The target was the methylated-DNA-[protein]-cysteine S-methyltransferase DNA binding domain-containing protein from Candidatus Kaiserbacteria.

Target sequence: MKRKVLGKTFSERVVELACSVPSGRVTTYGDLARAAGGTPMTAQGISGILGKAEKNGVKGIPWHRIVYSDGRVWLDEEHRDARLKLYKKEKIKLDEKNRVIDFDLKRF

Starting minibinder, 78 residues: MSERMKEALELVREAAKEAKEEPDDDIGFDIFLLSAGRTQERLGLSMKEMREVLKELKEQEPDLPEFVKEFVENFIRQ

This is the structural model for those sequences.
């Protein structure tokens, strides 16, 4: 079976684009999906793609820089302090509902 | 199911079979995921309708590749 192997796959583009989000900026799952050539439905596959990439040895995926469409970040109780330290280091401020302040400006 | 949903089921079933035949799990998953997303948009299906289509796919295709099965199960639950 002939393959179009000259370009990157969707999963490869997702990993590359996620790792390209610079310190101090954020993206959304939907924005990553669209930038990688997918649709809103494919956004729901991104965490699985990134998780598998980590298991396969990819380092430095900036999970904290991938947020929901309204700017809300994921903060579980166990990892809350570590995640908040990353946001403080990167000058990403959160409101009382854990949404990125100035989200439109921070959105990469 | 509506006619659009039946057409979507045929398309995602074909994509799932292609994904199963693909020796690289990552490529197989991309084949399925992109086909499902394109199918939903082309046929104008809501997320609710697409959940029903994928629920039927899961019932008809017990041998889905593990990454596809996990995606489908999580998508249906939402």
């Amino acid at each position: 079976m002939k393959r179009k192997v000259l370009g990157k796959t969707f999963s490869e583009r997702v990993v590359e684009l996620a790792c390209s989000v610079p310190s101090g900026r954020v993206t959304t799952y939907g924005d990553l999906a669209r930038a990688a050539g997918g649709t809103p439905m494919t956004a729901q596959g991104i965490s699985g793609i990134l998780g598998k990439a980590e298991k396969n040895g990819v380092k430095g995926i900036p999970w904290h820089r991938i947020v929901y469409s309204d700017g809300r970040v994921w903060l579980d109780e166990e990892h809350r302090d570590a995640r908040l330290k990353l946001y403080k280091k990167e000058k990403i401020k959160l409101d009382e509902k854990n949404r990125v302040i100035d989200f439109d400006l921070k959105r990469f | 199911m509506s006619e659009r949903m039946k057409e979507a089921l045929e398309l995602v079933r074909e994509a799932a079979k292609e994904a199963k035949e693909e020796p690289d799990d990552d490529i197989g998953f991309d084949i399925f995921l992109l086909s499902a997303g394109r199918t939903q948009e082309r046929l104008g299906l809501s997320m609710k309708e697409m959940r029903e289509v994928l629920k039927e796919l899961k019932e008809q295709e017990p041998d889905l590749p593990e990454f596809v099965k996990e995606f489908v199960e999580n998508f249906i639950r939402q």

Every structure and binding outcome here was computed, not measured.

## Trial 1: A36I and M47F

Bearing A36I and M47F, the binder was predicted to bind more strongly than the starting design and became the incumbent. Position 36 in helix 2 and position 47 in helix 3 touched target Met41 before and after, while binder Phe71 lost that contact. Aromatic rings pack well against methionine, but this trial alone could not credit either mutation.

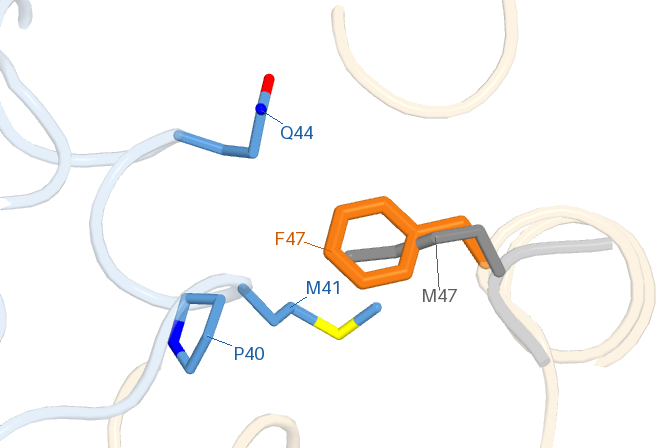
M47F beside target Pro40, Met41 and Gln44, with the old side chain gray, the new one orange and target residues blue. In every panel, a dashed line is a polar contact in that particular model; some don't hold up in repeat predictions, and the text doesn't count them.

## Trial 2: I36A

Next came I36A, and predicted affinity improved. The restored alanine still touched target Met41. Binder Phe71 regained Met41 and Phe47 reached target Pro40, although binder Leu33 lost a contact with target Gly45. The smaller residue may have let its neighbors settle around the methionine. The new incumbent differed from the start only by M47F, isolating that mutation's benefit.

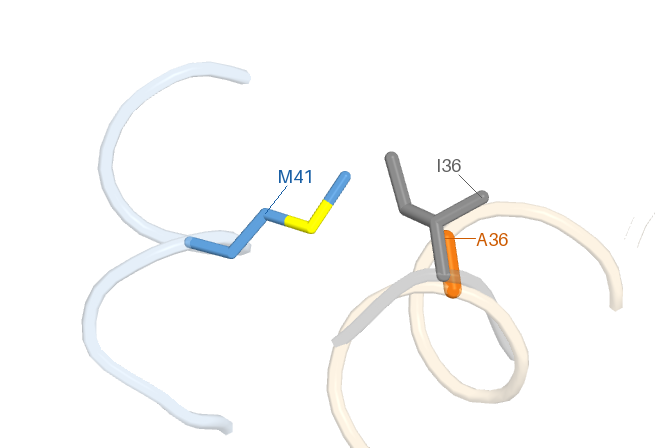
I36A beside target Met41.

## Trial 3: F47A and M50I

Carrying F47A and M50I, the binder was greatly impaired in predicted binding relative to the incumbent. In helix 3, Ala47 kept neither of the ring's contacts with target Pro40 and Met41. Ile50 still touched Met41, but binder Gln40 no longer did. Removing the ring was the likelier cause, though this trial did not separate the mutations.

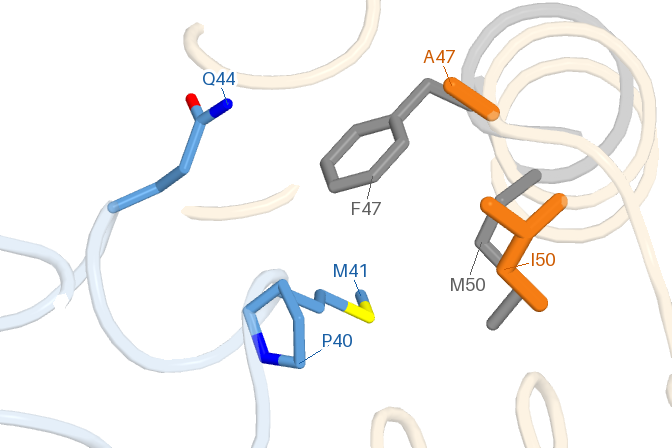
F47A and M50I near target Pro40, Met41 and Gln44.

## Trial 4: F75S

The F75S variant's predicted affinity sank far below the incumbent's. Phe75, in helix 4, had rested against target Met41 and Gln44, whereas serine offered only a hydrogen bond to Gln44. Binder Ala36 also lost Met41, while Phe29 and Leu33 gained target Gly45. A hydrogen bond must compete with water, and this one apparently could not repay the lost aromatic packing.

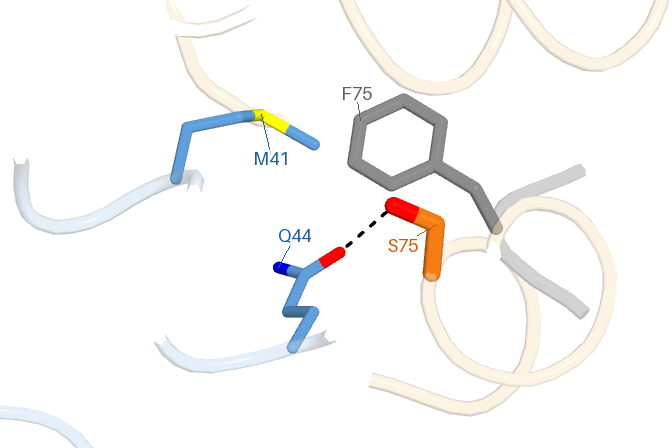
F75S beside target Met41 and Gln44.

## Trial 5: M50Y

With M50Y, predicted binding weakened sharply. Tyrosine kept the contact with target Met41, but binder Gln40 lost its own. A broad, rigid ring probably fitted this cluster less well than a flexible methionine.

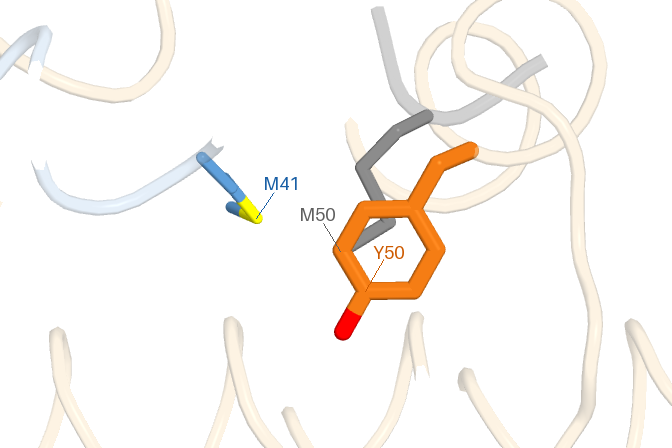
M50Y beside target Met41.

## Trial 6: L33P and E41S

The binder bearing L33P and E41S was predicted to stick far worse than the incumbent. In helix 2, Leu33 had lain against target Phe10 and Thr42, and Glu41 against target Thr39. The variant could not be placed reliably, so its contacts were unknown. Proline lacks the backbone hydrogen a helix needs and may have distorted this one, though E41S could also have contributed.

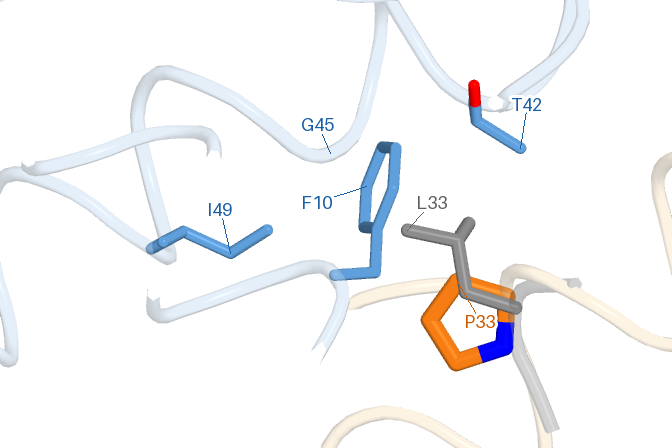
L33P, laid onto the earlier design's pose, near target Phe10, Thr42, Gly45 and Ile49.

## Trial 7: L33M

Bearing L33M, the binder was expected to bind much less strongly. Methionine retained leucine's contacts with target Phe10 and Thr42, and only the packing of binder Asp26 against target Lys52 disappeared. The contacts did not explain so large a drop; perhaps leucine's branched shape mattered.

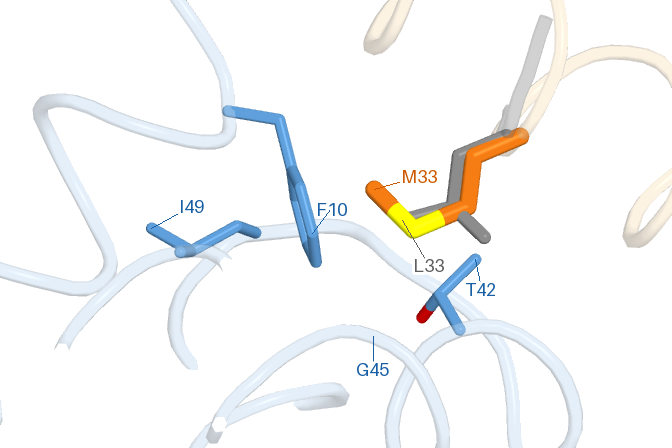
L33M near target Phe10, Thr42, Gly45 and Ile49.

## Trial 8: L33Q and R38K

L33Q and R38K followed, and computed affinity worsened greatly. Arg38, in helix 2, had only grazed target Thr39, whereas Leu33 had packed against target Phe10 and Thr42. No dependable model of the new complex emerged. A polar amide in leucine's place seemed the greater liability, but neither mutation was tested alone.

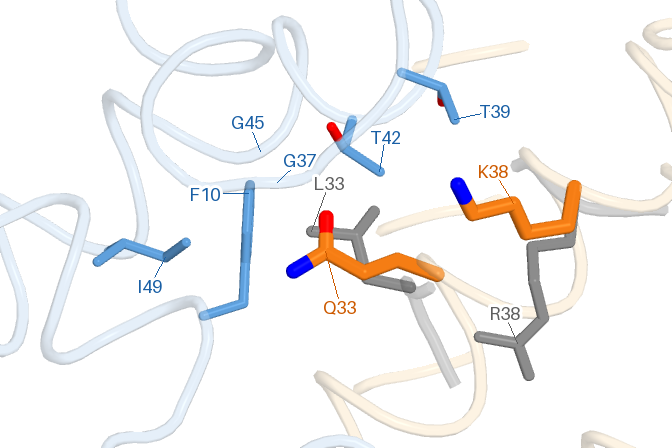
L33Q and R38K near target Phe10, Thr39, Thr42 and Gly45.

## Trial 9: L34R and F71L

Carrying L34R and F71L, the binder fell far behind the incumbent in predicted binding. Leu34, in helix 2, had touched target Phe10, and Phe71, in helix 4, had spanned target Met41, Gln44 and Gly45. The variant's position on the target was uncertain. Either a charge at the first hydrophobic contact or a smaller side chain at the second could have been responsible.

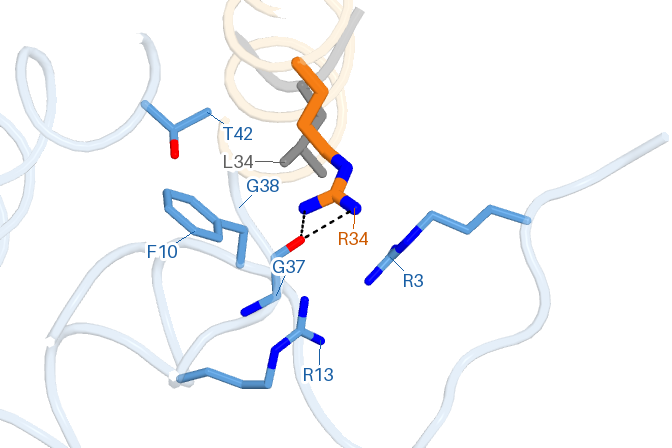
L34R near target Arg3, Phe10, Arg13 and Thr42.

## Trial 10: L34N

The L34N variant's modelled affinity dropped far below the incumbent's. Leucine's packing against target Phe10 gave way to glancing contacts with Phe10 and Thr42. Binder Asp25 gained a salt bridge to target Lys52, and Asp30 gained packing against target Thr9, without compensating. Asparagine is only somewhat smaller than leucine, so its polarity was probably much of the problem.

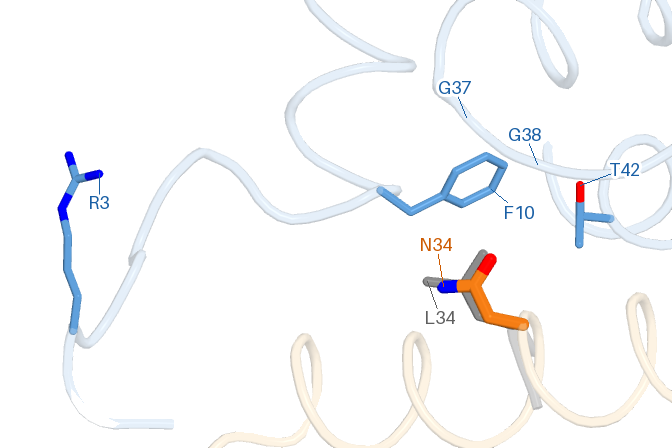
L34N near target Phe10, Gly37, Gly38 and Thr42.

## Trial 11: F67R

With F67R, predicted binding improved greatly, and the variant became the incumbent. Phe67, in helix 4, had made no consistent contact with the target, whereas arginine lay against target Lys52, bringing like charges close. Binder Asp25 gained a salt bridge to that lysine and Leu33 reached target Gly45, while Asp30 lost its hydrogen bond to target Thr9.

The binder's Asp25 and Asp26, both paired with Lys52, may have offset the repulsion and let arginine's long side chain add useful packing. A close pair of charges has to be judged together with its neighbors.

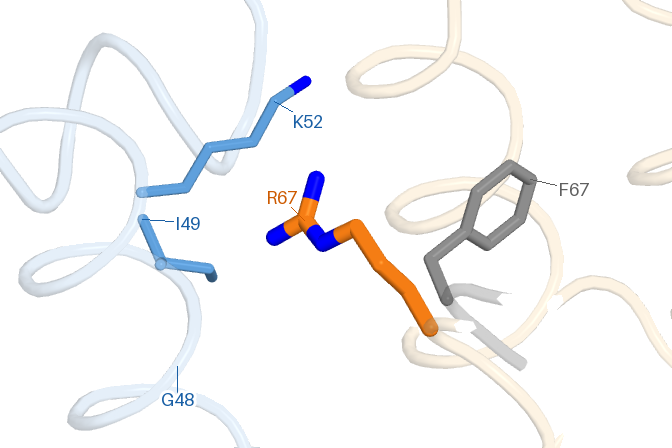
F67R near target Gly48, Ile49 and Lys52.

## Trial 12: L34H

The binder bearing L34H was expected to hold the target far less well than the new incumbent. Leucine had packed against target Phe10, but the histidine variant had no trustworthy bound arrangement to inspect. Its rigid, polar ring was presumably a poor substitute for an aliphatic side chain.

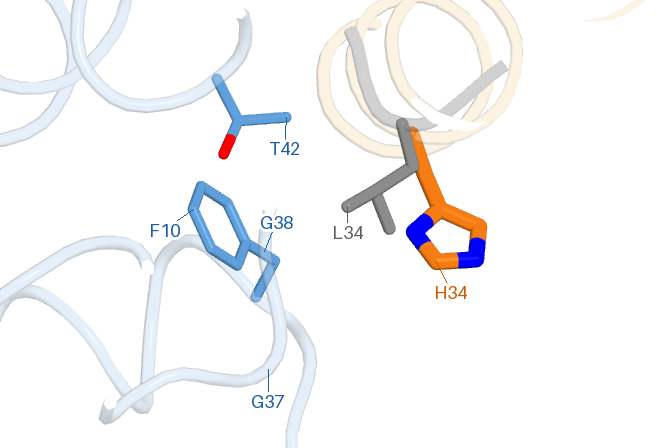
L34H near target Phe10, Gly37, Gly38 and Thr42.

## Trial 13: F75W

Bearing F75W, the binder was predicted to bind far less strongly. Tryptophan kept the contacts with target Met41 and Gln44, and binder Gln78 gained a hydrogen bond to Gln44. However, binder Phe47 lost both target Pro40 and Met41. The larger ring may have displaced its neighbor, so that the cost appeared away from the mutated position.

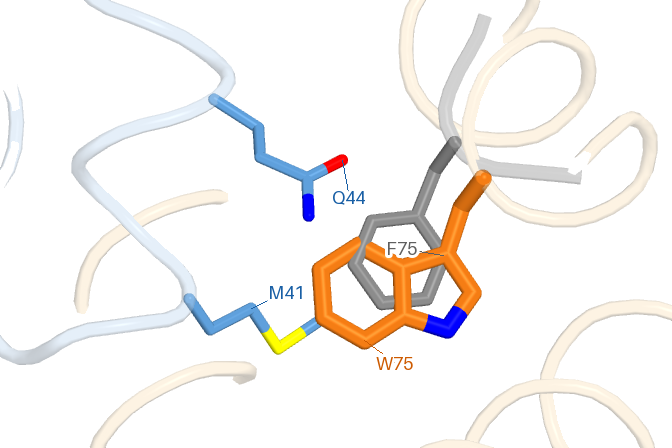
F75W beside target Met41 and Gln44.

## Trial 14: F29Y

F29Y was tried, and predicted affinity was roughly maintained, leaving the incumbent in place. Either ring at this helix 2 position rested on target Ile49. Binder Leu33 lost target Thr42 and Gly45 at little apparent cost. The added hydroxyl seemed tolerated but gained no hydrogen bond to the target.

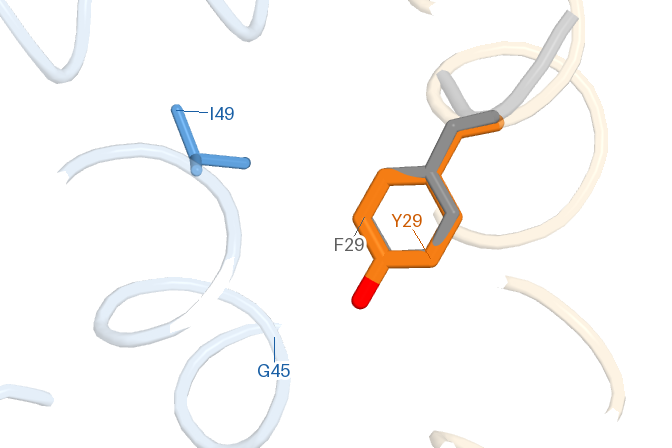
F29Y beside target Gly45 and Ile49.

## Trial 15: L34V

Carrying L34V, the binder was impaired in predicted binding. Valine still touched target Phe10, but binder Asp30 traded its hydrogen bond to the Phe10 backbone for one to target Thr9, and Leu33 lost target Gly45. The penalty was milder than with asparagine or histidine, suggesting that valine had suitable chemistry but too little reach.

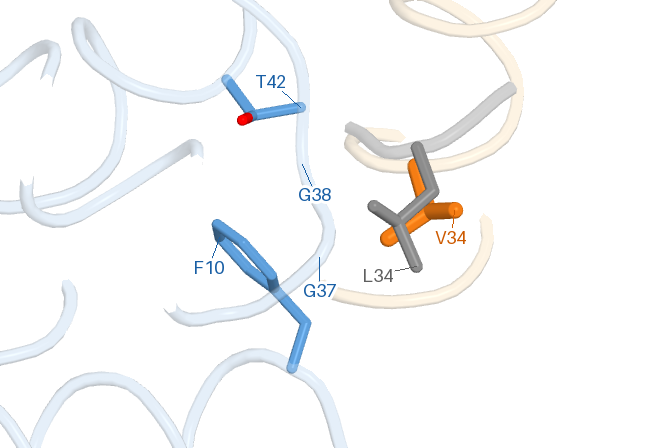
L34V near target Phe10, Gly37, Gly38 and Thr42.

## Trial 16: L34M

The L34M variant's computed affinity stayed about level with the incumbent's, and leucine was retained. Methionine kept target Phe10 and also reached Gly38. Binder Asp30 gained a hydrogen bond to target Thr9 but stopped packing against Phe10, and Leu33 lost target Gly45. A nonpolar chain with at least leucine's reach appeared to serve here.

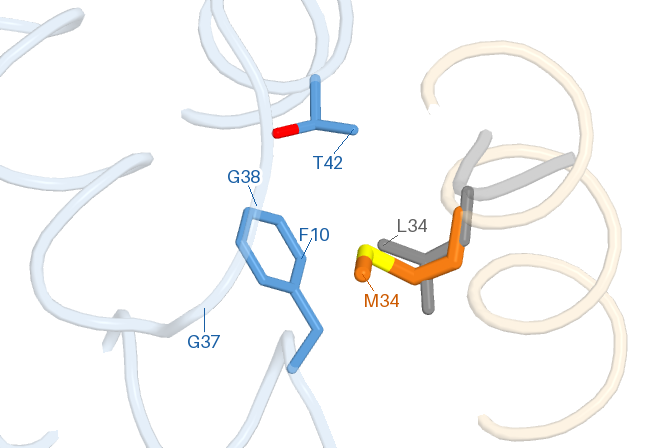
L34M near target Phe10, Gly37, Gly38 and Thr42.

## Trial 17: D30E and L34D

With D30E and L34D, modelled binding weakened severely. Asp30, in helix 2, had nestled against target Phe10 and Ser11, hydrogen bonding to both backbones and to the serine side chain. The new complex was too uncertain to assign contacts. Longer glutamate might have upset that geometry, but aspartate at position 34 could have been enough, given the other polar replacements there.

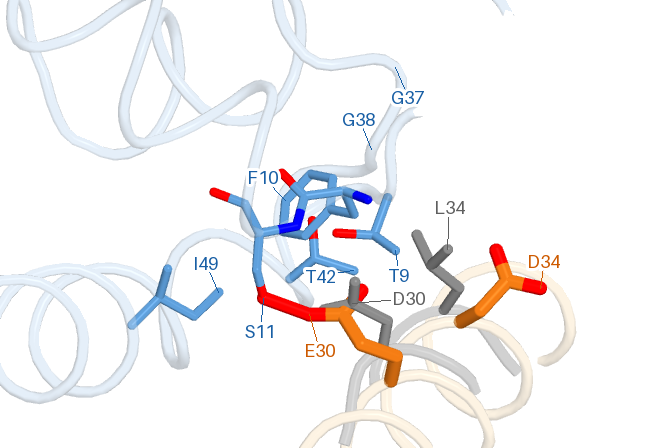
D30E and L34D near target Thr9, Phe10, Ser11 and Thr42.

## Trial 18: M50I

The binder bearing M50I was predicted to stick about as well as the incumbent, which was kept. Isoleucine preserved the contact with target Met41, and binder Gln78 gained a hydrogen bond to target Gln44. This tolerance pointed to F47A as the main cause of the loss in trial 3, although the binder had since acquired Arg67.

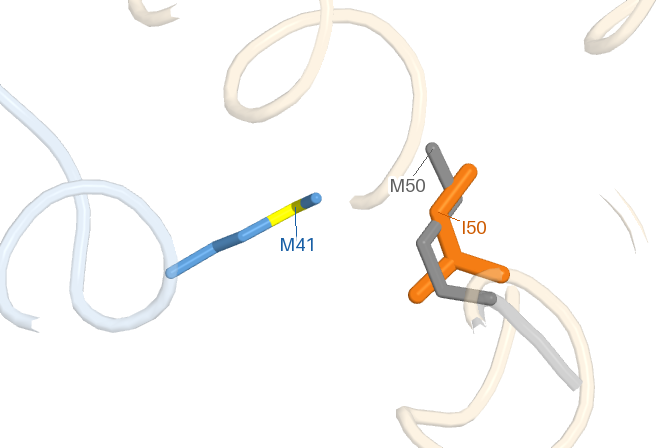
M50I beside target Met41.

## The resulting design

The best design came from trial 11 and carried M47F and F67R. It was predicted to bind far better than the start, with a confidently modelled interface.

Final sequence: MSERMKEALELVREAAKEAKEEPDDDIGFDIFLLSAGRTQERLGLSFKEMREVLKELKEQEPDLPERVKEFVENFIRQ

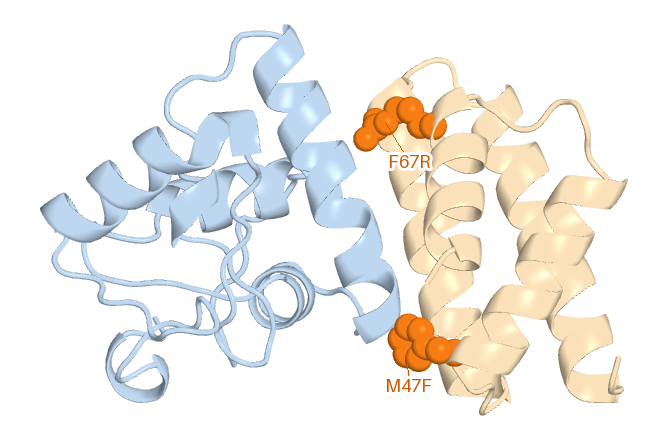
The whole final complex, with the target pale blue, the binder pale orange and side chains that differ from the start as orange spheres.

## What this target wanted from a binder

The predictions favored a closely fitted, mostly hydrophobic cluster around target Met41, formed by binder Ala36, Gln40, Phe47, Met50, Phe71 and Phe75. Alanine did better than isoleucine at 36, and phenylalanine was the best residue tried at 47 and 75. Position 50 accepted methionine or isoleucine. Phe71 made broad contact but was never changed alone.

At target Phe10, they favored leucine at binder position 33, where even methionine fared poorly, and leucine or methionine at 34. Binder Asp30 supplied hydrogen bonds to target Phe10 and Ser11, though its contribution was not isolated. Binder position 29 could cover target Ile49 with phenylalanine or tyrosine. Around target Lys52, the favored arrangement combined salt bridges from binder Asp25 and Asp26 with packing from Arg67.

The predictions argued against polar or shortened side chains at binder position 34, against shrinking the rings at 47 and 75 to small residues, and against extra bulk around target Met41, such as tyrosine at 50 or tryptophan at 75.